Designing a nanobody against an MmcQ/YjbR family DNA-binding protein

This site, on a bacterial MmcQ/YjbR family DNA-binding protein, poses a problem of mixed chemistry. Its helices and loops place nonpolar side chains beside arginines and other polar groups, so a binder must cover greasy surface without leaving charges stranded away from water.

Target sequence: MTLDGFRRMALGLPEVTEEAHMGHPDFRVRGKIFATLCAPSAEWGMVKLTPEQQDAFVDSAPAVFTPVKGGWGRGGATNVRLRAATARILRPALMTAWSNAAPRSLTAAAGPSTRRPSRSRNRQ

Starting nanobody: EVQLVESGGGLVQAGGSLGLSCSASGLDIDIHFFGWYRQAPGKQREFVARILPFGFTEYADTVKGRFTISRDNAKNTVYLQMNSLKPEDTAVYYCSSLGDDPRYYWGQGTLVTVSS

Computed backbone of the complex, before any changes:
């Protein structure tokens, strides 16, 4: 996975914005950070998980996911080794981190796809 | 193409149980999260439950302890087991997923009617 690949995947999630400070991009939904890039170096991303979620992801792909050192890692902050990450491995982690930060009402307000038989289709 | 198809809706008496299914195609359910939402007549659509990778679950407070979301990855199917049903649970129930592009997918809905 490249930096740009991670970035595109994070920005592809609903209502995600990117901010950058001191060369460290961060990704937010409704003002809450759920992921970062380039910390500690350009080889790494980070996703904000719960400690229980972190355990599951680290166990599933220990070559990709490692806890951040110290109290941040004990709180669930999880490093992503970009060179070892594939889209299939990384996408679930980004989506999980996003869902921890996003309000539950965000998905309820998204509205239906065009495949749904809608009330508007039946109106004359 | 992504398709979500709900089934299992029907009429049930208060205190009864009902199981809903959502069959997914075009998505890999073990790497996406799925949810159940419901809409009663004249009300806004509301969150009911969702299931995340590795089986982590979340529930609305109004259904917690009565409803259980689960999945069967081999069948590419998500379930909602509804117990201790109340007339307030009467609604059209929708399965939903966030796909690989930033688009929410929704099923057609299945009607659940809980009579007193």
């Amino acid at each position: 996975m490249t930096l740009d690949g991670f970035r595109r995947m994070a920005l592809g999630l609903p209502e995600v914005t990117e901010e950058a400070h001191m060369g460290h991009p961060d990704f937010r939904v409704r003002g809450k950070i759920f992921a970062t890039l380039c910390a500690p170096s350009a080889e790494w991303g980070m996703v904000k998980l719960t400690p229980e979620q972190q355990d599951a992801f680290v166990d599933s792909a220990p070559a990709v996911f490692t806890p951040v050192k110290g109290g941040w890692g004990r709180g669930g902050a999880t490093n992503v080794r970009l060179r070892a990450a594939t889209a299939r491995i990384l996408r679930p982690a980004l989506m999980t981190a996003w869902s921890n930060a996003a309000p539950r009402s965000l998905t309820a307000a998204a509205g239906p796809s065009t495949r749904r038989p809608s009330r508007s289709r039946n109106r004359q | 193409e992504v398709q979500l198809v709900e089934s299992g809706g029907g009429l049930v008496q208060a205190g009864g149980s009902l199981g809903l299914s959502c069959s997914a195609s075009g998505l890999d359910i073990d790497i996406h999260f799925f949810g159940w939402y419901r809409q009663a007549p004249g009300k806004q659509r509301e969150f009911v439950a969702r299931i995340l990778p590795f089986g982590f679950t979340e529930y609305a407070d109004t259904v917690k302890g009565r409803f259980t979301i689960s999945r069967d990855n081999a069948k590419n199917t998500v379930y909602l087991q509804m117990n201790s049903l109340k007339p307030e649970d009467t609604a059209v129930y929708y399965c939903s997923s966030l796909g690989d592009d930033p688009r929410y997918y929704w099923g057609q809905g299945t009607l659940v009617t809980v009579s007193s």

All structures and outcomes described here are computed predictions, and none has been measured. Numbering runs sequentially along each chain and follows no antibody scheme. Target residues are identified as such, and all others belong to the nanobody.

1. E58A/D100I/Y104R alters the starting design in CDR2 and CDR3. E58 and D100 form salt bridges with target R104 and R91, respectively, while Y104 rests against target P14 and T107. Predicted affinity falls sharply, and the variant cannot be placed reliably on the target. Removing acids and adding an arginine probably suits this basic surface poorly, though no single substitution can be blamed.

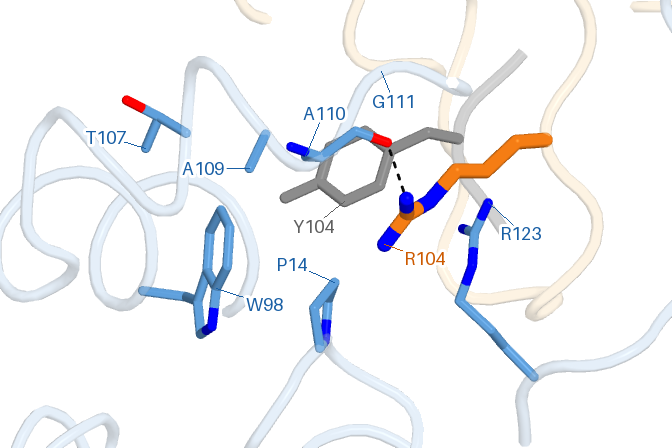
Y104R is shown with target P14, W98 and T107, with the old side chain gray, the new one orange and target residues blue. Here and below, any dashes link polar atoms that lie close in one sampled model; some don't hold up in repeat predictions, and the text doesn't count them.

2. P53T replaces a CDR2 proline that lies against target P92. Computed binding stays about level, and the starting design is retained. Threonine keeps the contact, suggesting that it does not require a proline ring.

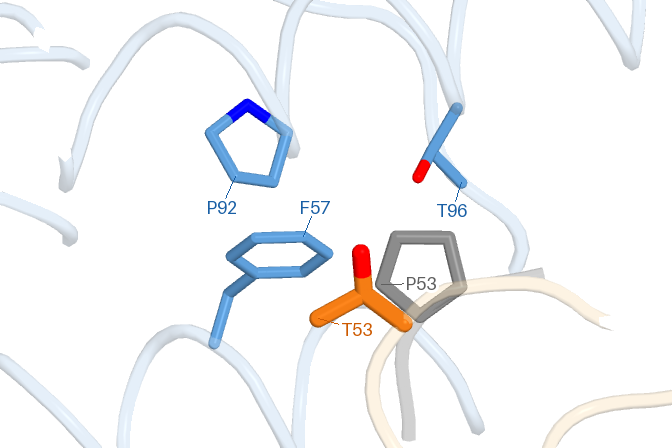
P53T is shown with target F57, P92 and T96.

3. F56N puts a small amide in place of a CDR2 ring that covers target E52, Q53 and A56. Computed binding goes down steeply, with no dependable bound arrangement. Asparagine probably cannot replace the ring's broad contact, since even polar helix residues offer carbon surface for packing.

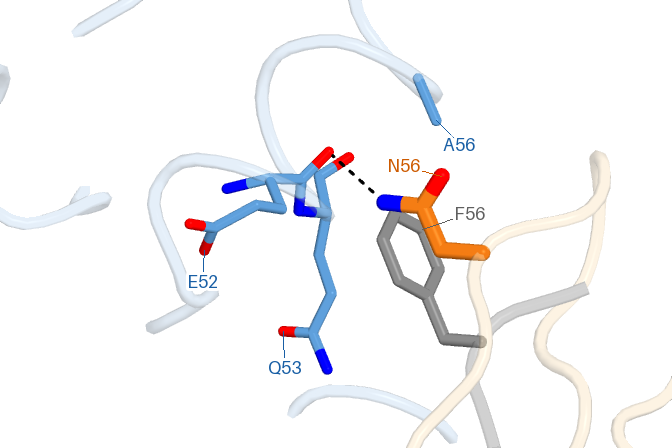
F56N is shown with target E52, Q53 and A56.

4. L98F/P102G/Y104F reworks CDR3, where L98 touches target P14 and M95, P102 meets target G12, and Y104 meets target P14 and T107. Predicted affinity rises, making this the best design so far, and all three substitutions carry forward. F98 lies against target L13 and M95, G102 makes only glancing contact, and F104 adds target W98 and A110 to the tyrosine's partners. Fuller aromatic coverage of this largely nonpolar patch is a plausible cause, but the individual contributions are unknown.

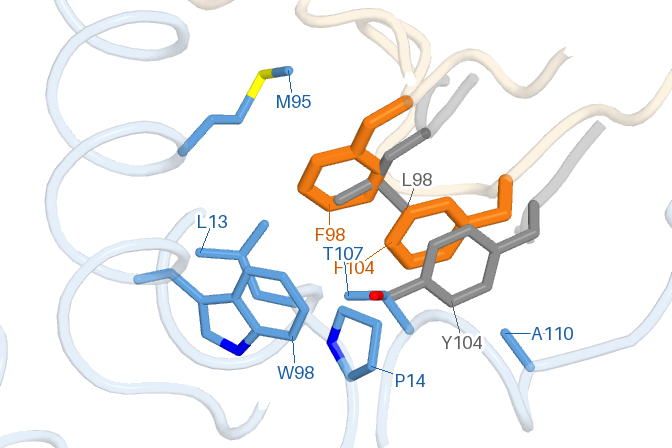
Y104F and L98F are shown with target L13, P14, M95, W98, T107 and A110.

5. Y59F removes the hydroxyl from a CDR2 residue whose backbone hydrogen-bonds to target R104. Predicted affinity is essentially unchanged, so Y59 stays. The bond persists, as expected for an interaction that does not use the side chain.

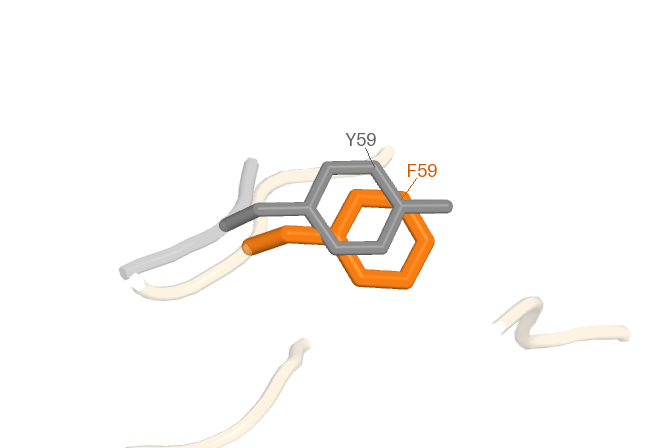
Y59F is shown with no target residue near enough to draw.

6. P53L/G102R/R103H changes lightly engaged positions: P53 grazes target F57, P92 and T96, G102 grazes target G12, P14 and R91, and R103 has no lasting partner. Computed binding goes down markedly. L53 meets target P92, H103 remains unengaged, and R102 touches target G12 while approaching target R91. Repulsion between those arginines may contribute, although this variant does not isolate it.

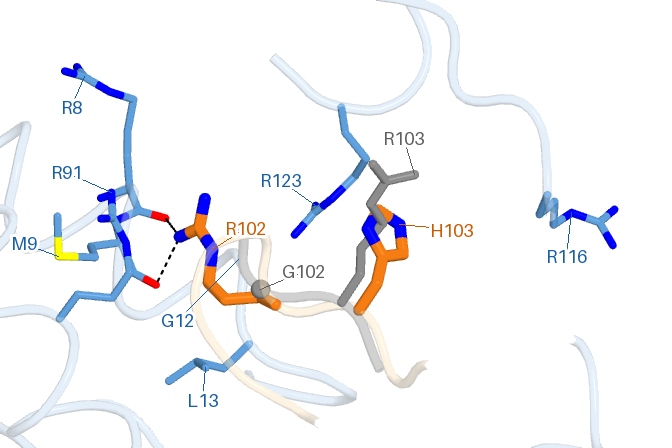
G102R and R103H are shown with target residues including G12, L13 and R91.

7. F56T exchanges the ring over target E52, Q53 and A56 for a short, branched side chain. The result is a large fall in predicted affinity. Threonine only brushes target E52, and Y59 loses its backbone bond to target R104. New contacts, including a hydrogen bond from E58 to target Q53, apparently cannot make up for the ring.

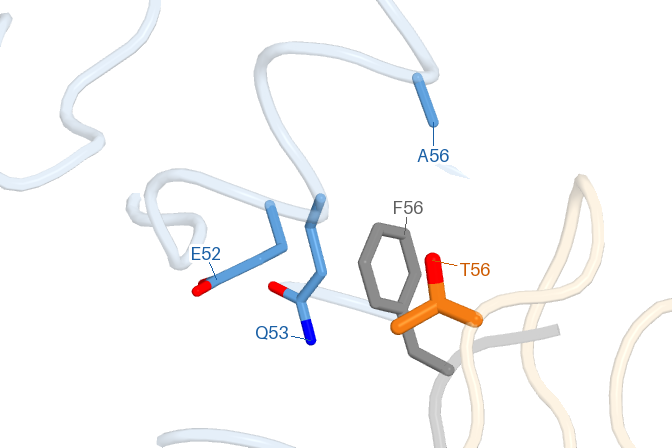
F56T is shown with target E52, Q53 and A56.

8. E58L/G99N/F104Q replaces the acid paired with target R104, a glycine near target R91 and M95, and the ring against target P14, W98, T107 and A110. Computed binding goes down. The nanobody shifts: L58 meets target S99, N99 and Q104 touch the target only lightly, and Y37 loses its hydrogen bond to target T107. Losing both a salt bridge and aromatic packing is a likely explanation.

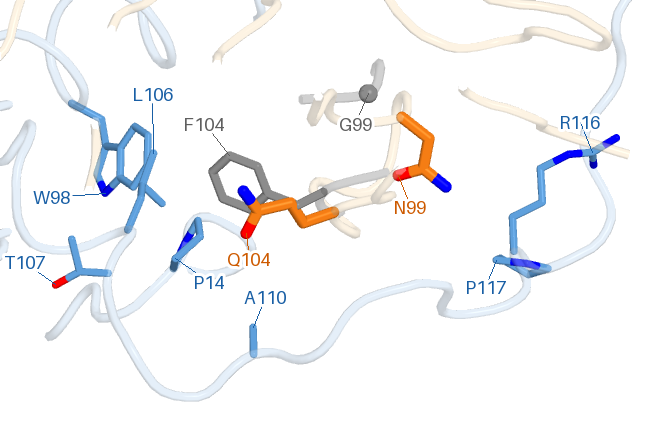
F104Q and G99N are shown with target residues including P14, W98, T107 and A110.

9. D28I makes a CDR1 position nonpolar where aspartate forms a salt bridge with target R88. Computed binding goes up, and I28 joins the best design so far. Isoleucine has no persistent partner on the target, so the contacts do not explain the gain.

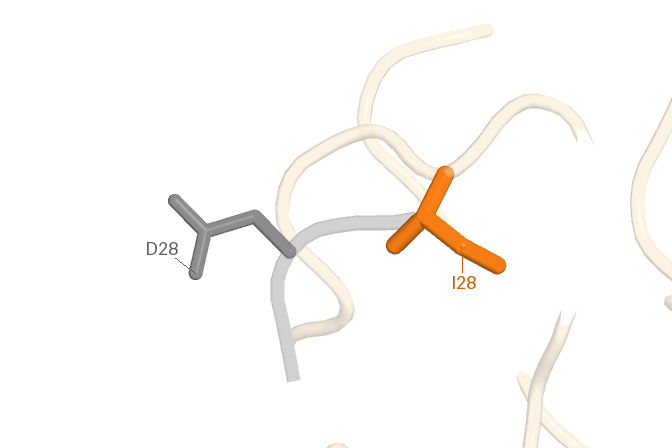
D28I is shown with the old binder laid onto the new pose and no target residue near enough to draw.

10. G99A adds a methyl group to a CDR3 glycine that skims target R91. Predicted affinity rises, and A99 is kept. Alanine makes only faint contact with target M95. It may fill a little space or steady the loop, since alanine allows fewer backbone conformations than glycine.

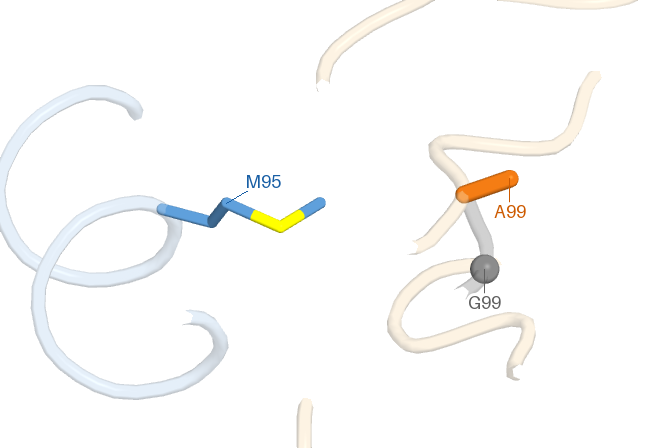
G99A is shown with target M95.

11. L52N swaps a CDR2 leucine, in light contact with target Q53, T96 and S99, for a polar residue of similar size. Predicted affinity falls steeply, and no trustworthy pose emerges. Such marginal contacts do not account for the loss, though leucine might support the shape of the loop.

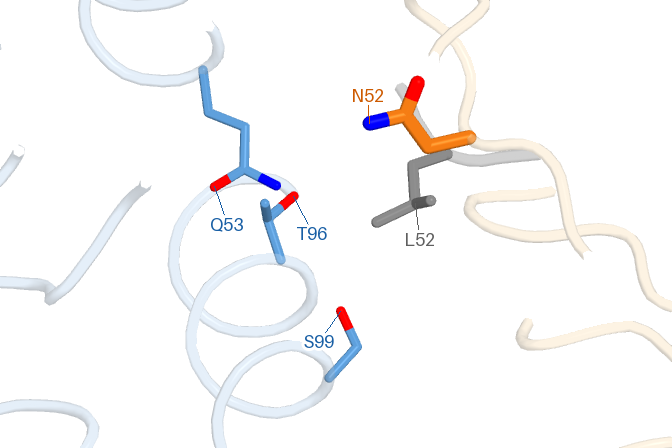
L52N is shown with target Q53, T96 and S99.

12. A99W/D100E/F104N changes the alanine beside target M95, the aspartate paired with target R91, and the ring on target P14, W98 and T107. Computed binding goes down a long way. W99 merely grazes target R91, E100 keeps the backbone hydrogen bond to it but loses the salt bridge, and N104 moves to target G111 and P112. Charge alone seems insufficient to preserve the pairing, and the lost aromatic packing may matter too.

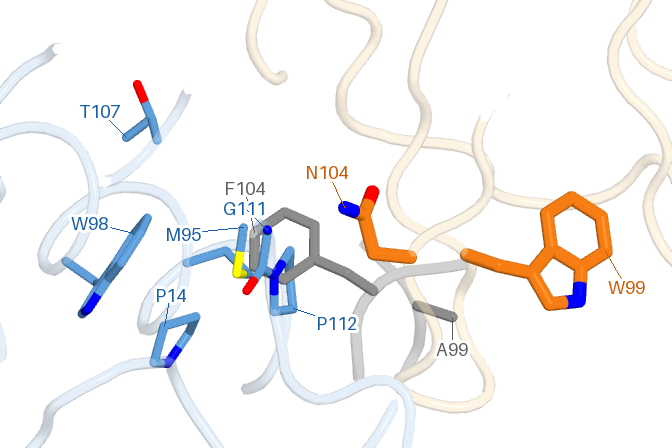
F104N and A99W are shown with target P14, M95, W98, T107, G111 and P112.

13. D30Y/F56L/D100W replaces the acids paired with target R88 and R91, along with the ring over target E52, Q53 and A56. Predicted affinity falls heavily. Y30 finds no stable partner, and L56 retains only target Q53. W100 spreads over target R88, R91, P92 and M95, while F33 loses its packing against target M95 and T96. The added bulk apparently cannot offset the missing salt bridges and ring contacts.

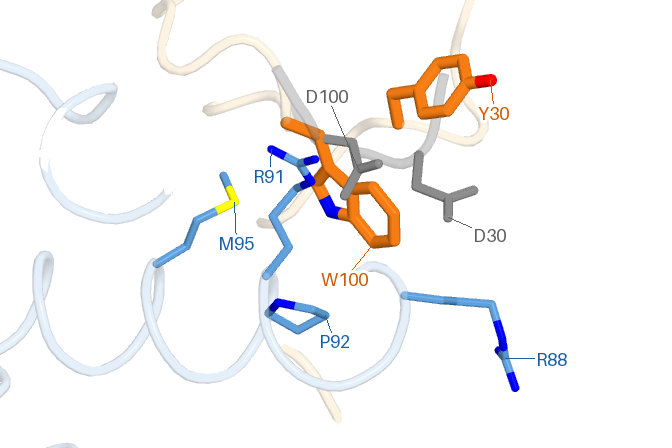
D100W and D30Y are shown with target R88, R91, P92 and M95.

14. F54L/F56T/F98L exchanges three rings: F54 lies on target A56, F57 and S60, F56 on target E52, Q53 and A56, and F98 on target L13, P14, M95 and W98. Computed binding goes down sharply. L54 no longer reaches target S60, L98 loses target L13, and T56 makes only faint contact. The salt bridge from D30 to target R88 also disappears. F56T alone is very costly in variant 7, so the leucines' share is uncertain.

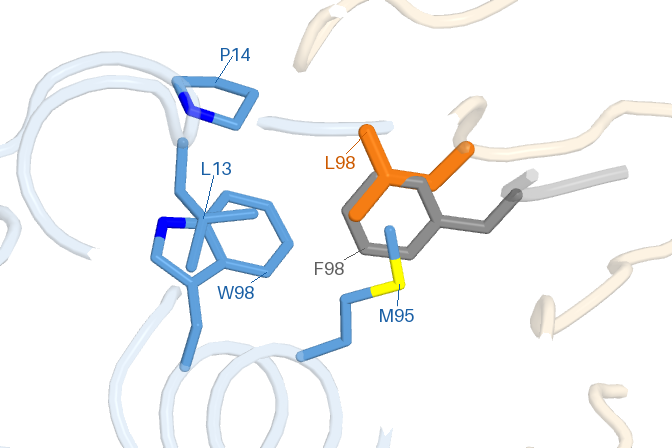
F98L is shown with target L13, P14, M95 and W98.

15. R50S shortens a CDR2 arginine that hydrogen-bonds to the backbone of target S99 while sitting near the like charge of target R104. Predicted affinity falls. Serine makes no lasting contact, and E58 loses its salt bridge with target R104. R50 may help position that acid, a role that, with its hydrogen bond, seems to outweigh any repulsion.

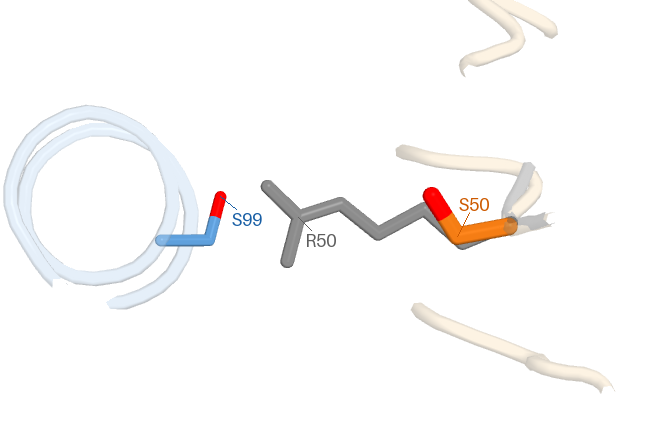
R50S is shown with target S99.

16. R50Y/F56L/A99V alters the arginine bonded to target S99, the ring over target E52, Q53 and A56, and the alanine near target M95. Computed binding goes down greatly, and the pose is too uncertain to assign contacts. Variants 3, 7 and 15 make the loss of F56 and R50 plausible causes, while valine's effect is unresolved.

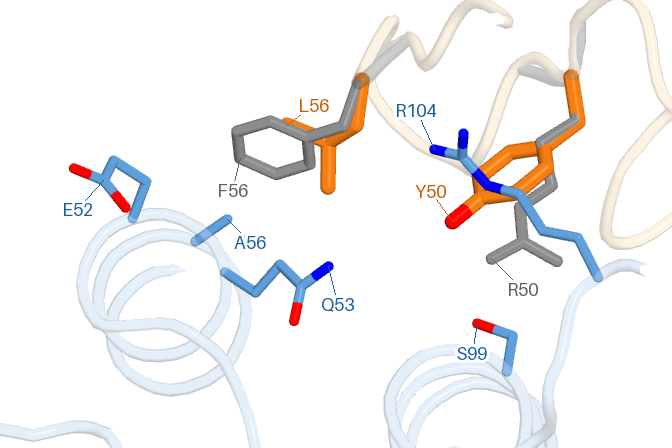
F56L and R50Y are shown with target E52, Q53, A56, S99 and R104, with the variant laid onto the earlier design's pose.

The best design overall is variant 10, which carries D28I/L98F/G99A/P102G/Y104F. Its predicted affinity is far above that of the starting nanobody, and its interface is modelled with confidence.

Final sequence: EVQLVESGGGLVQAGGSLGLSCSASGLIIDIHFFGWYRQAPGKQREFVARILPFGFTEYADTVKGRFTISRDNAKNTVYLQMNSLKPEDTAVYYCSSFADDGRFYWGQGTLVTVSS

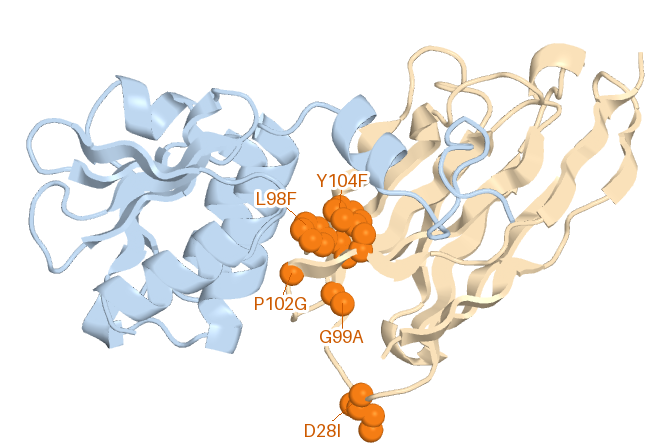
The final complex is shown with the target pale blue, the binder pale orange and the side chains that differ from the start as orange spheres.

Against this target, the predictions favor aromatic packing combined with acids that reach the arginines. F56, lying along target E52, Q53 and A56, has the clearest support, and F54 packs beside it. F98 and F104 cover the patch around target P14 and W98, although their evidence comes from combined substitutions. H32 and F33 meet the helix around target M95, and framework residues Y37, R45, F47 and W106 extend the interface from target R104 to P112, but none of these is varied.

The favored design pairs D30, E58 and D100 with target R88, R104 and R91, respectively, yet not every salt bridge helps, as D28I shows. It also keeps arginine at binder position 50, leucine at 52 and a small alanine at 99. The predictions argue against small polar replacements at 50, 52 and 56. More tentatively, they disfavor polar side chains in place of the ring at binder position 104, added positive charge near target R91, and loss of the paired acids.